Burying a hydrophobic side chain usually favors association, while burying a polar group without a partner carries a cost. This site mixed both kinds of chemistry, with aromatic, aliphatic and polar side chains spread over β-strands, helices and loops. It belonged to a DUF4426 domain-containing protein, and the binder was a helical miniprotein of 89 residues.

Target sequence: MVAGFLTTAARAEQMVRYGDYQIHYIAFPSTFLQPEVAKALNIRRSKGIGVINVSVRKERPDGTTEPVSALVKGTATNQVEQQRVLDFQRVEERGGAYSLAQFLFTEGDPLRMDLEVWAEPGGRPFTVTFSTSLYPE

Starting binder: EEISLKEFIFMMKQFAIIQNSKHSKEFLKKLDEELKDPIFMNFIEEMEKAFNKGEFSYVEKFFSEIKNPDIKELLKTFYAYLKNLRKSQ

Here is the predicted structure of the unmutated complex.
């Protein structure tokens, strides 16, 4: 049966779905931002600082999506169970909305991100959990 | 299973939004027009294959063939992101 099955393929889990909602998330070193973009977003560009972007979209019946201004909270936990709270700022642009947080990282060390996403005030949060390791090059 | 080309293009567009936060709608329109060009689309397909294989060096030569400087910059930063993401796996 599947006992001898091996999966070696690369996976990129950059989206999780809850009903009609899509929660897109991406994490990367702050040094990947252009300096003027980092300044505009009040992000410090540094080898030890990473950025998480969370963007929520709601699917329409015709297959298109629309942005949702969501509240995001979360934590980053390292391999020795030290946990730090992620301070998300909400960014709203014309026709778009997303949340950003800066976090400290050590090159190659895994961090577990545990996020809660409120697509509606007073509703139940959606949970998103993923692990990331960053390399500042 | 490996990621699909469709999923790969979604990742690229999400990254583009972050990189061009104040002008993302206009930038995505420009990117959509480029994706209609078979030469550009072939390059995107090669980047997707490189990501799935974990071997990126052979796609670096294609950057010099990209004429639009904004698209070129997006793809260079996206390429760095992809290498970072692959290392974390």
């Amino acid at each position: 049966m599947v006992a001898g099955f091996l999966t070696t393929a690369a996976r990129a889990e950059q989206m999780v779905r809850y009903g009609d909602y899509q929660i897109h998330y991406i994490a990367f070193p702050s040094t990947f931002l252009q300096p003027e973009v980092a300044k505009a977003l009040n992000i410090r560009r540094s080898k030890g600082i990473g950025v998480i972007n969370v963007s929520v979209r709601k699917e329409r019946p015709d297959g298109t999506t629309e942005p949702v201004s969501a509240l995001v909270k979360g934590t980053a936990t390292n391999q020795v169970e030290q946990q730090r709270v992620l301070d998300f700022q909400r960014v709203e642009e014309r026709g778009g909305a997303y949340s950003l947080a800066q976090f400290l990282f050590t090159e190659g060390d895994p961090l577990r991100m545990d996020l809660e996403v409120w697509a509606e005030p007073g509703g139940r949060p959606f949970t998103v959990t993923f692990s990331t390791s960053l390399y500042p090059e | 299973e490996e990621i699909s080309l469709k999923e790969f293009i979604f990742m690229m567009k999400q990254f583009a939004i972050i990189q061009n936060s104040k002008h993302s709608k206009e930038f995505l329109k420009k990117l959509d027009e480029e994706l209609k060009d078979p030469i550009f689309m072939n390059f995107i397909e090669e980047m997707e294959k490189a990501f799935n294989k974990g071997e990126f060096s052979y796609v670096e030569k294609f950057f010099s063939e990209i004429k639009n400087p904004d698209i070129k910059e997006l793809l260079k930063t996206f390429y760095a992101y992809l290498k970072n993401l692959r290392k974390s796996q």

All structures and effects described here were computed, and none was confirmed by experiment. Each mutant was made from the best design so far and compared with it.

## Mutant 1: Ala80Lys + Asn84Met

Both mutations lay in the binder's fifth helix. The starting design had no reliably predicted placement on the target, so neither old residue had contacts to report.

As a variant of the starting design, the double mutant was predicted to be a far stronger binder, and it became the best design so far. Lys80 rested against the target's Phe32, and Met84 settled among the target's Pro29, Phe32, Leu134 and Tyr135. Methionine and the hydrocarbon stem of lysine both plausibly suited this nonpolar patch, but the credit could not be divided between them.

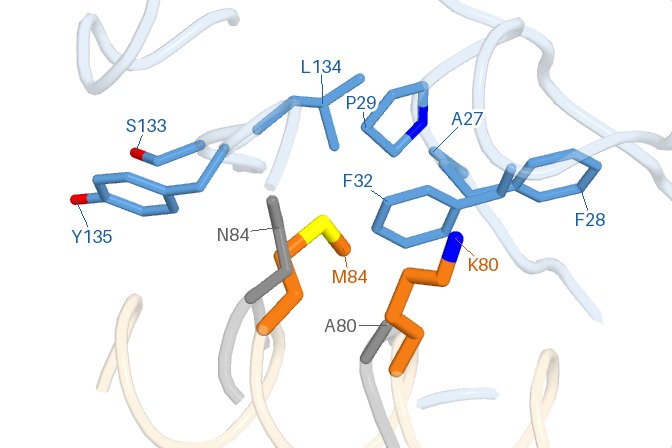
Ala80Lys + Asn84Met near the target's Pro29, Phe32, Leu134 and Tyr135, with old side chains in gray, new ones in orange and target residues in blue. Here and below, any dashes link polar atoms that lie close in one sampled model; the text counts only contacts that most of the models share.

## Mutant 2: Met84Phe

The binder's Met84 touched the target's Pro29, Phe32, Leu134 and Tyr135. With phenylalanine there, the predicted hold on the target loosened drastically, and methionine was kept.

The binder no longer had a dependable position on the target. Hydrophobicity alone seemed insufficient: a flexible methionine can bend to fit between neighbors that may not accommodate a broad, rigid ring.

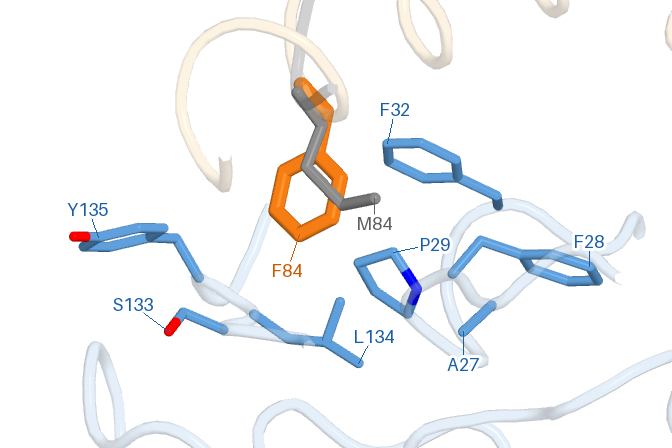
Met84Phe beside the target's Pro29, Phe32, Leu134 and Tyr135.

## Mutant 3: Gln14Lys

Gln14, in the binder's first helix, lay against the target's Ile26 and hydrogen-bonded to its Asn53. Under Gln14Lys, predicted affinity went down, so glutamine stayed.

The lysine exchanged both partners for the target's His24. Elsewhere, the binder's Gln19 and Tyr81 gained contacts, while its Gln89 lost a hydrogen bond. A neutral amide, able to both donate and accept hydrogen bonds, probably suited this partly polar stretch of sheet better than a charged amine.

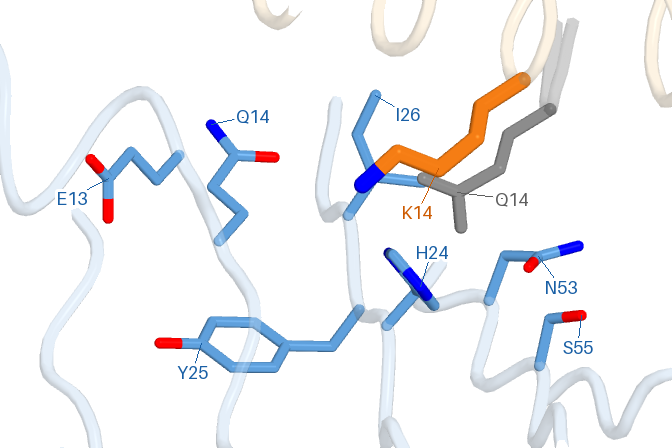
Gln14Lys among the target's His24, Ile26 and Asn53.

## Mutant 4: Lys22Gly

Lys22, in the loop after the binder's first helix, only grazed the target's Glu93. The glycine variant was predicted to be a stronger binder, and it became the best design so far.

Gly22 hydrogen-bonded to the target's Glu93 through its backbone. The lysine had made little use of the nearby opposite charge, and glycine's small size and conformational freedom may have let the main chain approach instead.

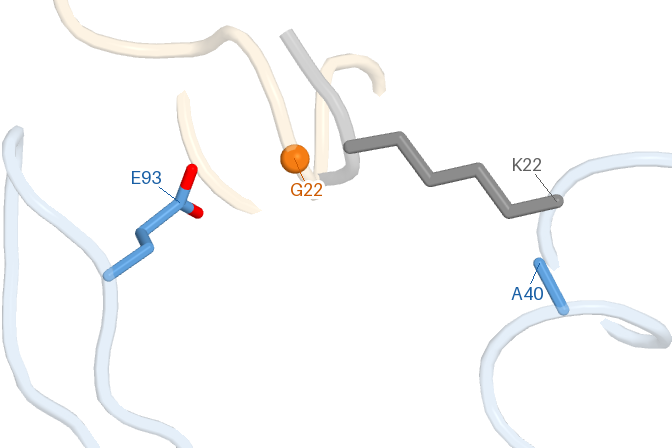
Lys22Gly near the target's Ala40 and Glu93.

## Mutant 5: Phe10Asn

Phe10, in the binder's first helix, leaned on the target's His24 and Arg57. With asparagine present, the modelled grip stayed about the same, and the mutation was not carried forward.

Asn10 only brushed the target's His24, while the binder's Gln19 picked up contacts with the target's Phe32 backbone and Leu33. Either the ring contributed little or small changes elsewhere made up for its loss.

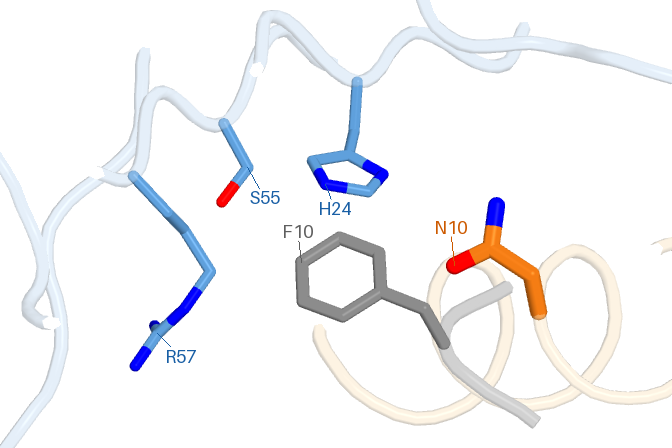
Phe10Asn beside the target's His24 and Arg57.

## Mutant 6: Phe15Ala

Phe15, further along the binder's first helix, sat against the target's Ile26 and Phe28. Under Phe15Ala, computed affinity fell sharply, and phenylalanine was retained.

Alanine kept no lasting contact with the target. Its methyl group was presumably too small to cover these two hydrophobic strand residues.

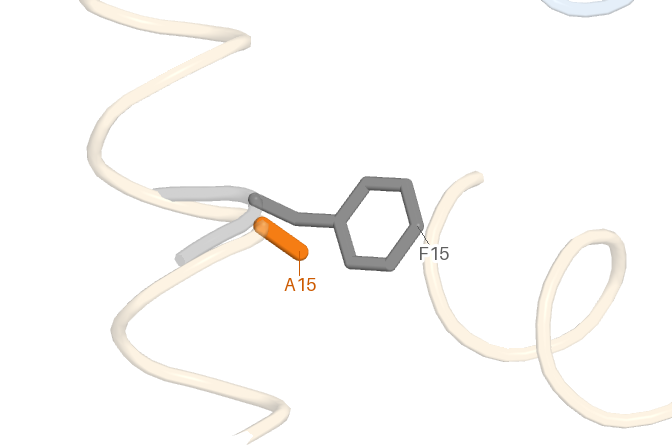
Phe15Ala, with the old binder laid onto the new pose and no target residue close enough to be drawn.

## Mutant 7: Phe15Asn

Here asparagine replaced the same binder ring that lay over the target's Ile26 and Phe28. This variant was predicted to be a far weaker binder and was set aside.

Asn15 just skimmed the target's Ile26, and the binder's Phe10 and Met11 lost contacts too. Together with the alanine result, this suggested that the position needed a large nonpolar surface, which may also have helped seat the helix.

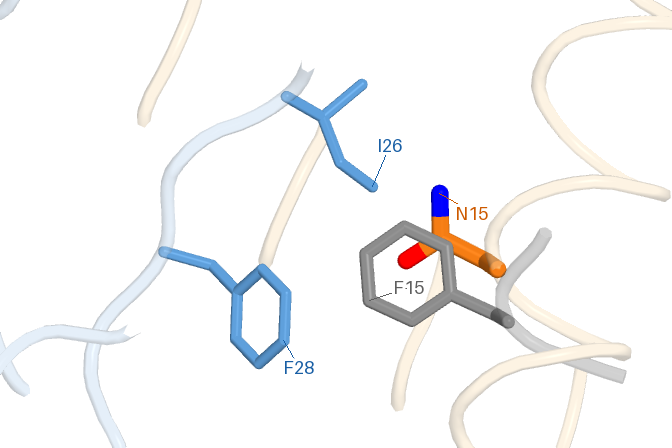
Phe15Asn next to the target's Ile26 and Phe28.

## Mutant 8: Lys6Arg

Lys6, early in the binder's first helix, made only glancing contact with the target's Gly63. With arginine in its place, the expected hold loosened, so lysine remained.

Arg6 had no persistent target partner. The charge was unchanged and the lost contact was marginal, so the contacts offered little explanation.

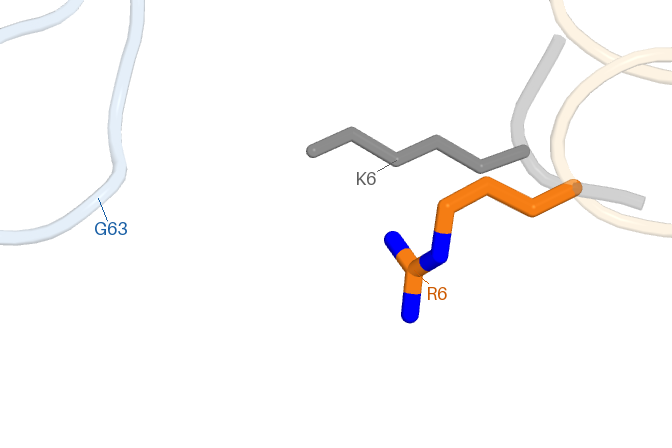
Lys6Arg near the target's Gly63.

## Mutant 9: Gly22Arg + Met84Lys

The binder's Gly22 made a backbone hydrogen bond to the target's Glu93, and its Met84 nestled among the target's Pro29, Phe32, Leu134 and Tyr135. Under the paired mutations, predicted affinity dropped steeply, and neither was kept.

No reliable placement of the binder emerged. Arginine may have constrained the loop, and lysine would have brought a charge into a hydrophobic patch. Either or both could have been responsible.

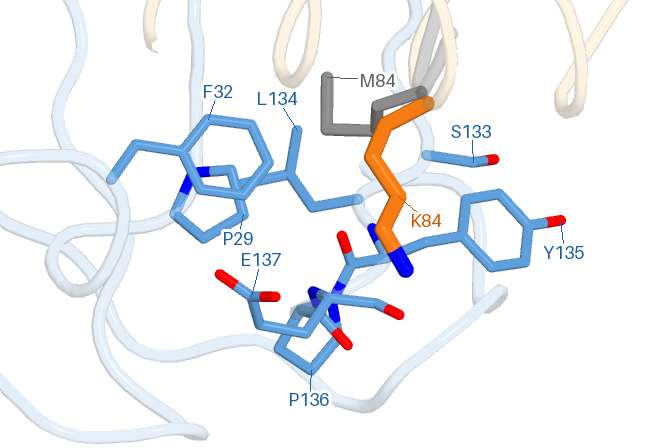
Met84Lys near the target's Pro29, Phe32, Leu134 and Tyr135, with the variant laid onto the earlier design's pose.

## Mutant 10: Leu28Gly

Leu28, in the binder's second helix, had no regular contact with the target. The glycine variant was computed to bind far more weakly and was discarded.

Gly28 made no steady contact either, and the minor shifts elsewhere did not account for the drop. The cause may have been internal, since glycine destabilizes helices and removes the bulk with which leucine can support a fold.

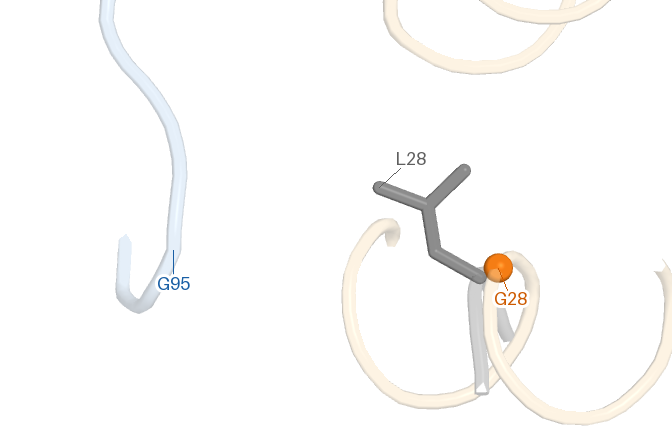
Leu28Gly, with the target's Gly95 drawn.

## Mutant 11: Ile18Val

Ile18, late in the binder's first helix, touched the target's Phe28, Asn53 and Tyr98. With valine there, the predicted hold slackened, and isoleucine stayed.

Val18 kept the first two partners but lost the target's Tyr98, and the binder's Glu73 lost its hydrogen bond to the target's Gln34. One carbon shorter, valine probably filled the space less completely.

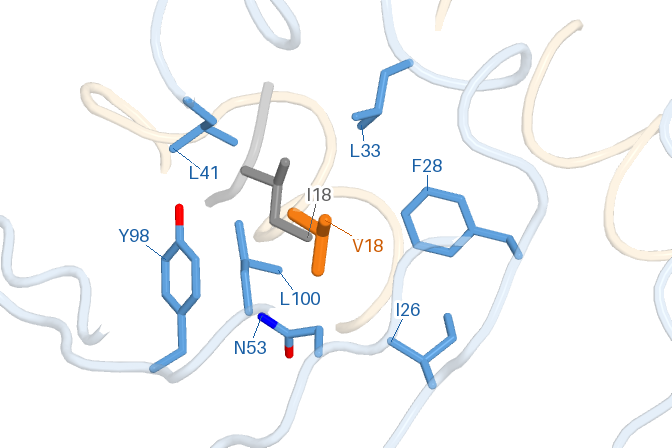
Ile18Val among the target's Phe28, Asn53 and Tyr98.

## Mutant 12: Glu73Asp

Glu73, in the binder's fifth helix, lay against the target's Gln34 and hydrogen-bonded to it. Under Glu73Asp, modelled affinity held roughly steady, and the mutation was not adopted.

The shorter aspartate no longer engaged the target. The hydrogen bond was apparently worth little, as often happens where water can supply an equivalent partner.

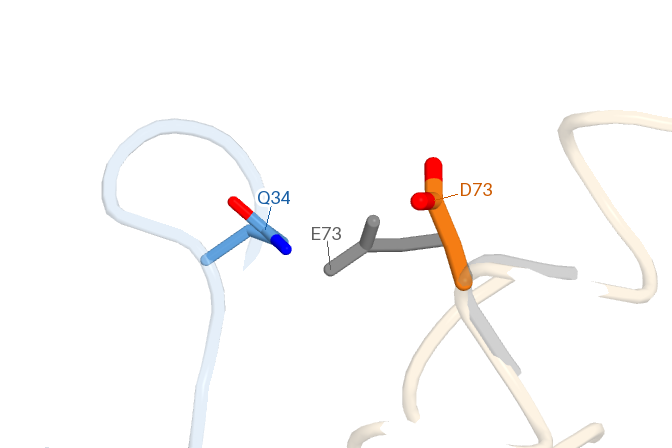
Glu73Asp beside the target's Gln34.

## Mutant 13: Ile18Thr

This mutation put a polar side chain where the binder's Ile18 met the target's Phe28, Asn53 and Tyr98. The threonine variant was predicted to be a weaker binder and was dropped.

Thr18 still touched the target's Phe28 and formed a hydrogen bond to its Asn53, but like valine it missed the target's Tyr98. Both results suggested that nonpolar reach mattered here, and the new hydrogen bond did not appear to replace it.

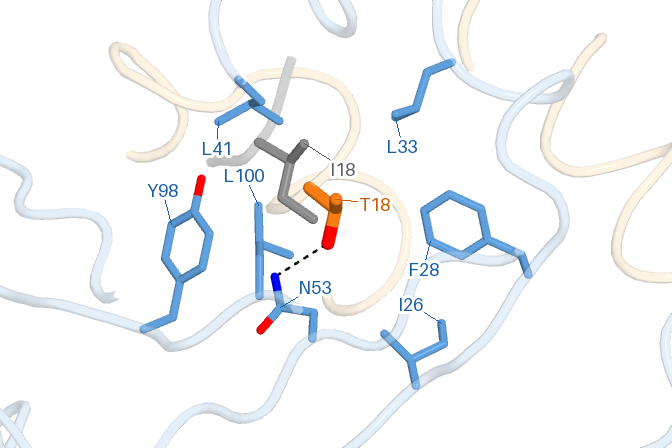
Ile18Thr among the target's Phe28, Asn53 and Tyr98.

## Mutant 14: Gln14Leu

In the best design so far, the binder's Gln14 rested on the target's Ile26. With leucine present, the computed grip weakened, so glutamine was kept.

Like lysine before it, leucine contacted the target's His24 instead of its Ile26, and the binder's Phe10 lost touch with the target's Arg57. Since charged and hydrophobic replacements both fared worse, glutamine's shape and neutral polarity seemed to fit this spot.

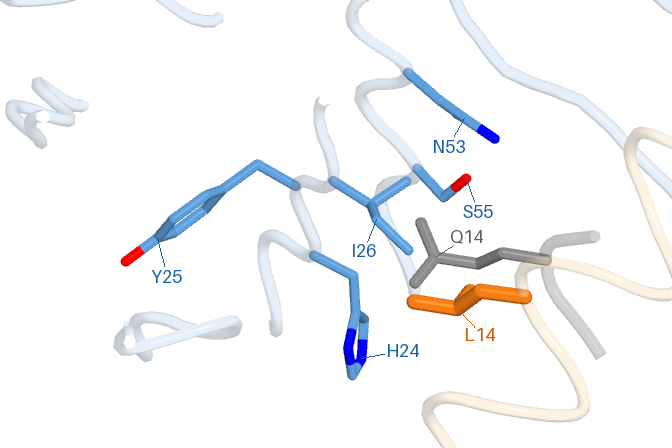
Gln14Leu near the target's His24, Ile26, Asn53 and Ser55.

## Mutant 15: Glu26Met

Glu26, in the binder's second helix, had no sustained contact with the target. Under Glu26Met, predicted affinity declined, and glutamate remained.

Methionine found no partner either, so direct contacts did not explain the result. One possibility was that the glutamate had offset positive charge where the binder's Lys25 approached the target's Arg94.

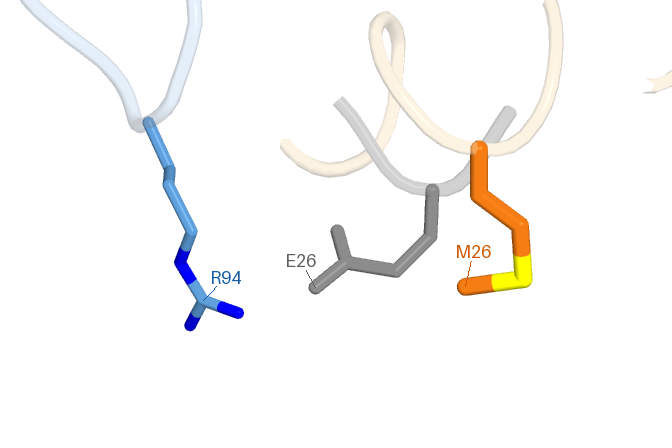
Glu26Met, with the target's Arg94 drawn.

## Mutant 16: Glu2Arg

Glu2, in the binder's N-terminal loop, did not consistently touch the target. The arginine variant was predicted to bind about equally well and was not carried forward.

Arg2 merely brushed the target's Ala12. This position was probably too peripheral for even a charge reversal to matter.

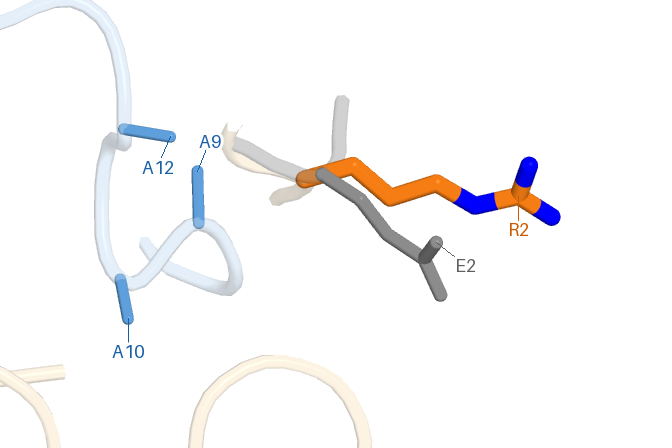
Glu2Arg near the target's Ala9, Ala10 and Ala12.

## Mutant 17: Gln89Ser

Gln89, the binder's C-terminal residue, hydrogen-bonded to the backbone of the target's Arg11. With serine there, the expected hold loosened, and glutamine stayed.

Ser89 only grazed the target's Ala9, while the binder's Gln19 gained a hydrogen bond to the target's Phe32 backbone. Serine may have been too short to preserve the original bond, although contacts at a chain end tend to be changeable.

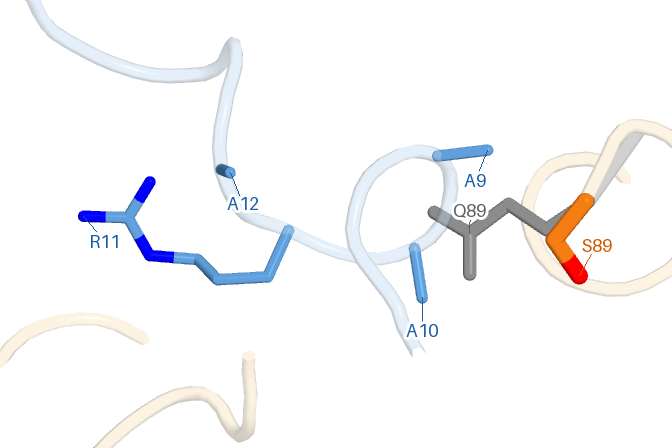
Gln89Ser beside the target's Ala9 and Arg11.

## Mutant 18: Ser21Tyr

Ser21, in the loop after the binder's first helix, touched only the target's Leu41. Under Ser21Tyr, predicted affinity went up, and this mutant became the best design so far.

Tyr21 spanned the target's Ala40, Leu41, Val91 and Glu93. The binder's Ile18 also gained contacts with the target's Leu33, Leu41 and Leu100, while leaving its Asn53. The ring likely filled a largely nonpolar space between helix and strand that serine had left open.

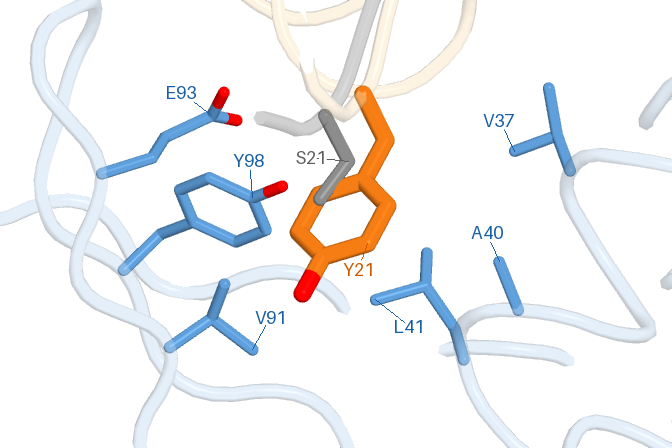
Ser21Tyr among the target's Ala40, Leu41, Val91 and Glu93.

## The final design

The best design overall carried Ser21Tyr + Lys22Gly + Ala80Lys + Asn84Met. It had a confidently modelled interface and was predicted to bind far more strongly than the starting design.

Final binder: EEISLKEFIFMMKQFAIIQNYGHSKEFLKKLDEELKDPIFMNFIEEMEKAFNKGEFSYVEKFFSEIKNPDIKELLKTFYKYLKMLRKSQ

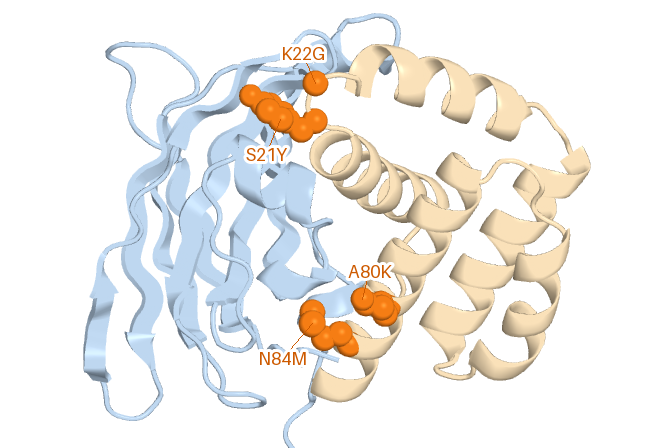
The whole final complex, with the target in pale blue, the binder in pale orange and the side chains that differ from the start as orange spheres.

## What this target wanted

The predictions favored well-fitted nonpolar side chains in three regions. On the binder's first helix, Phe15 covered the target's Ile26 and Phe28, and Ile18 reached its Leu33, Leu41 and Leu100. In the following loop, the aromatic Tyr21 covered the target's Ala40, Leu41 and Val91. On the fifth helix, the flexible Met84 fitted among the target's Pro29, Phe32, Leu134 and Tyr135, supported by Lys80, whose own contribution was never isolated.

Among polar contacts, the predictions favored glycine at binder position 22, with its backbone bonded to the target's Glu93. They also favored glutamine at 14, which ended up bonded to the target's Ser55, and at 89, although that contact was absent from the final model. Binder positions 2, 10 and 73 tolerated the replacements tried.

The predictions argued against smaller or polar side chains at binder positions 15 and 18, a rigid ring at 84, and lysine or leucine at 14. They also disfavored Lys6Arg, Glu26Met and especially Leu28Gly, so a residue with little or no target contact could not be assumed free to change.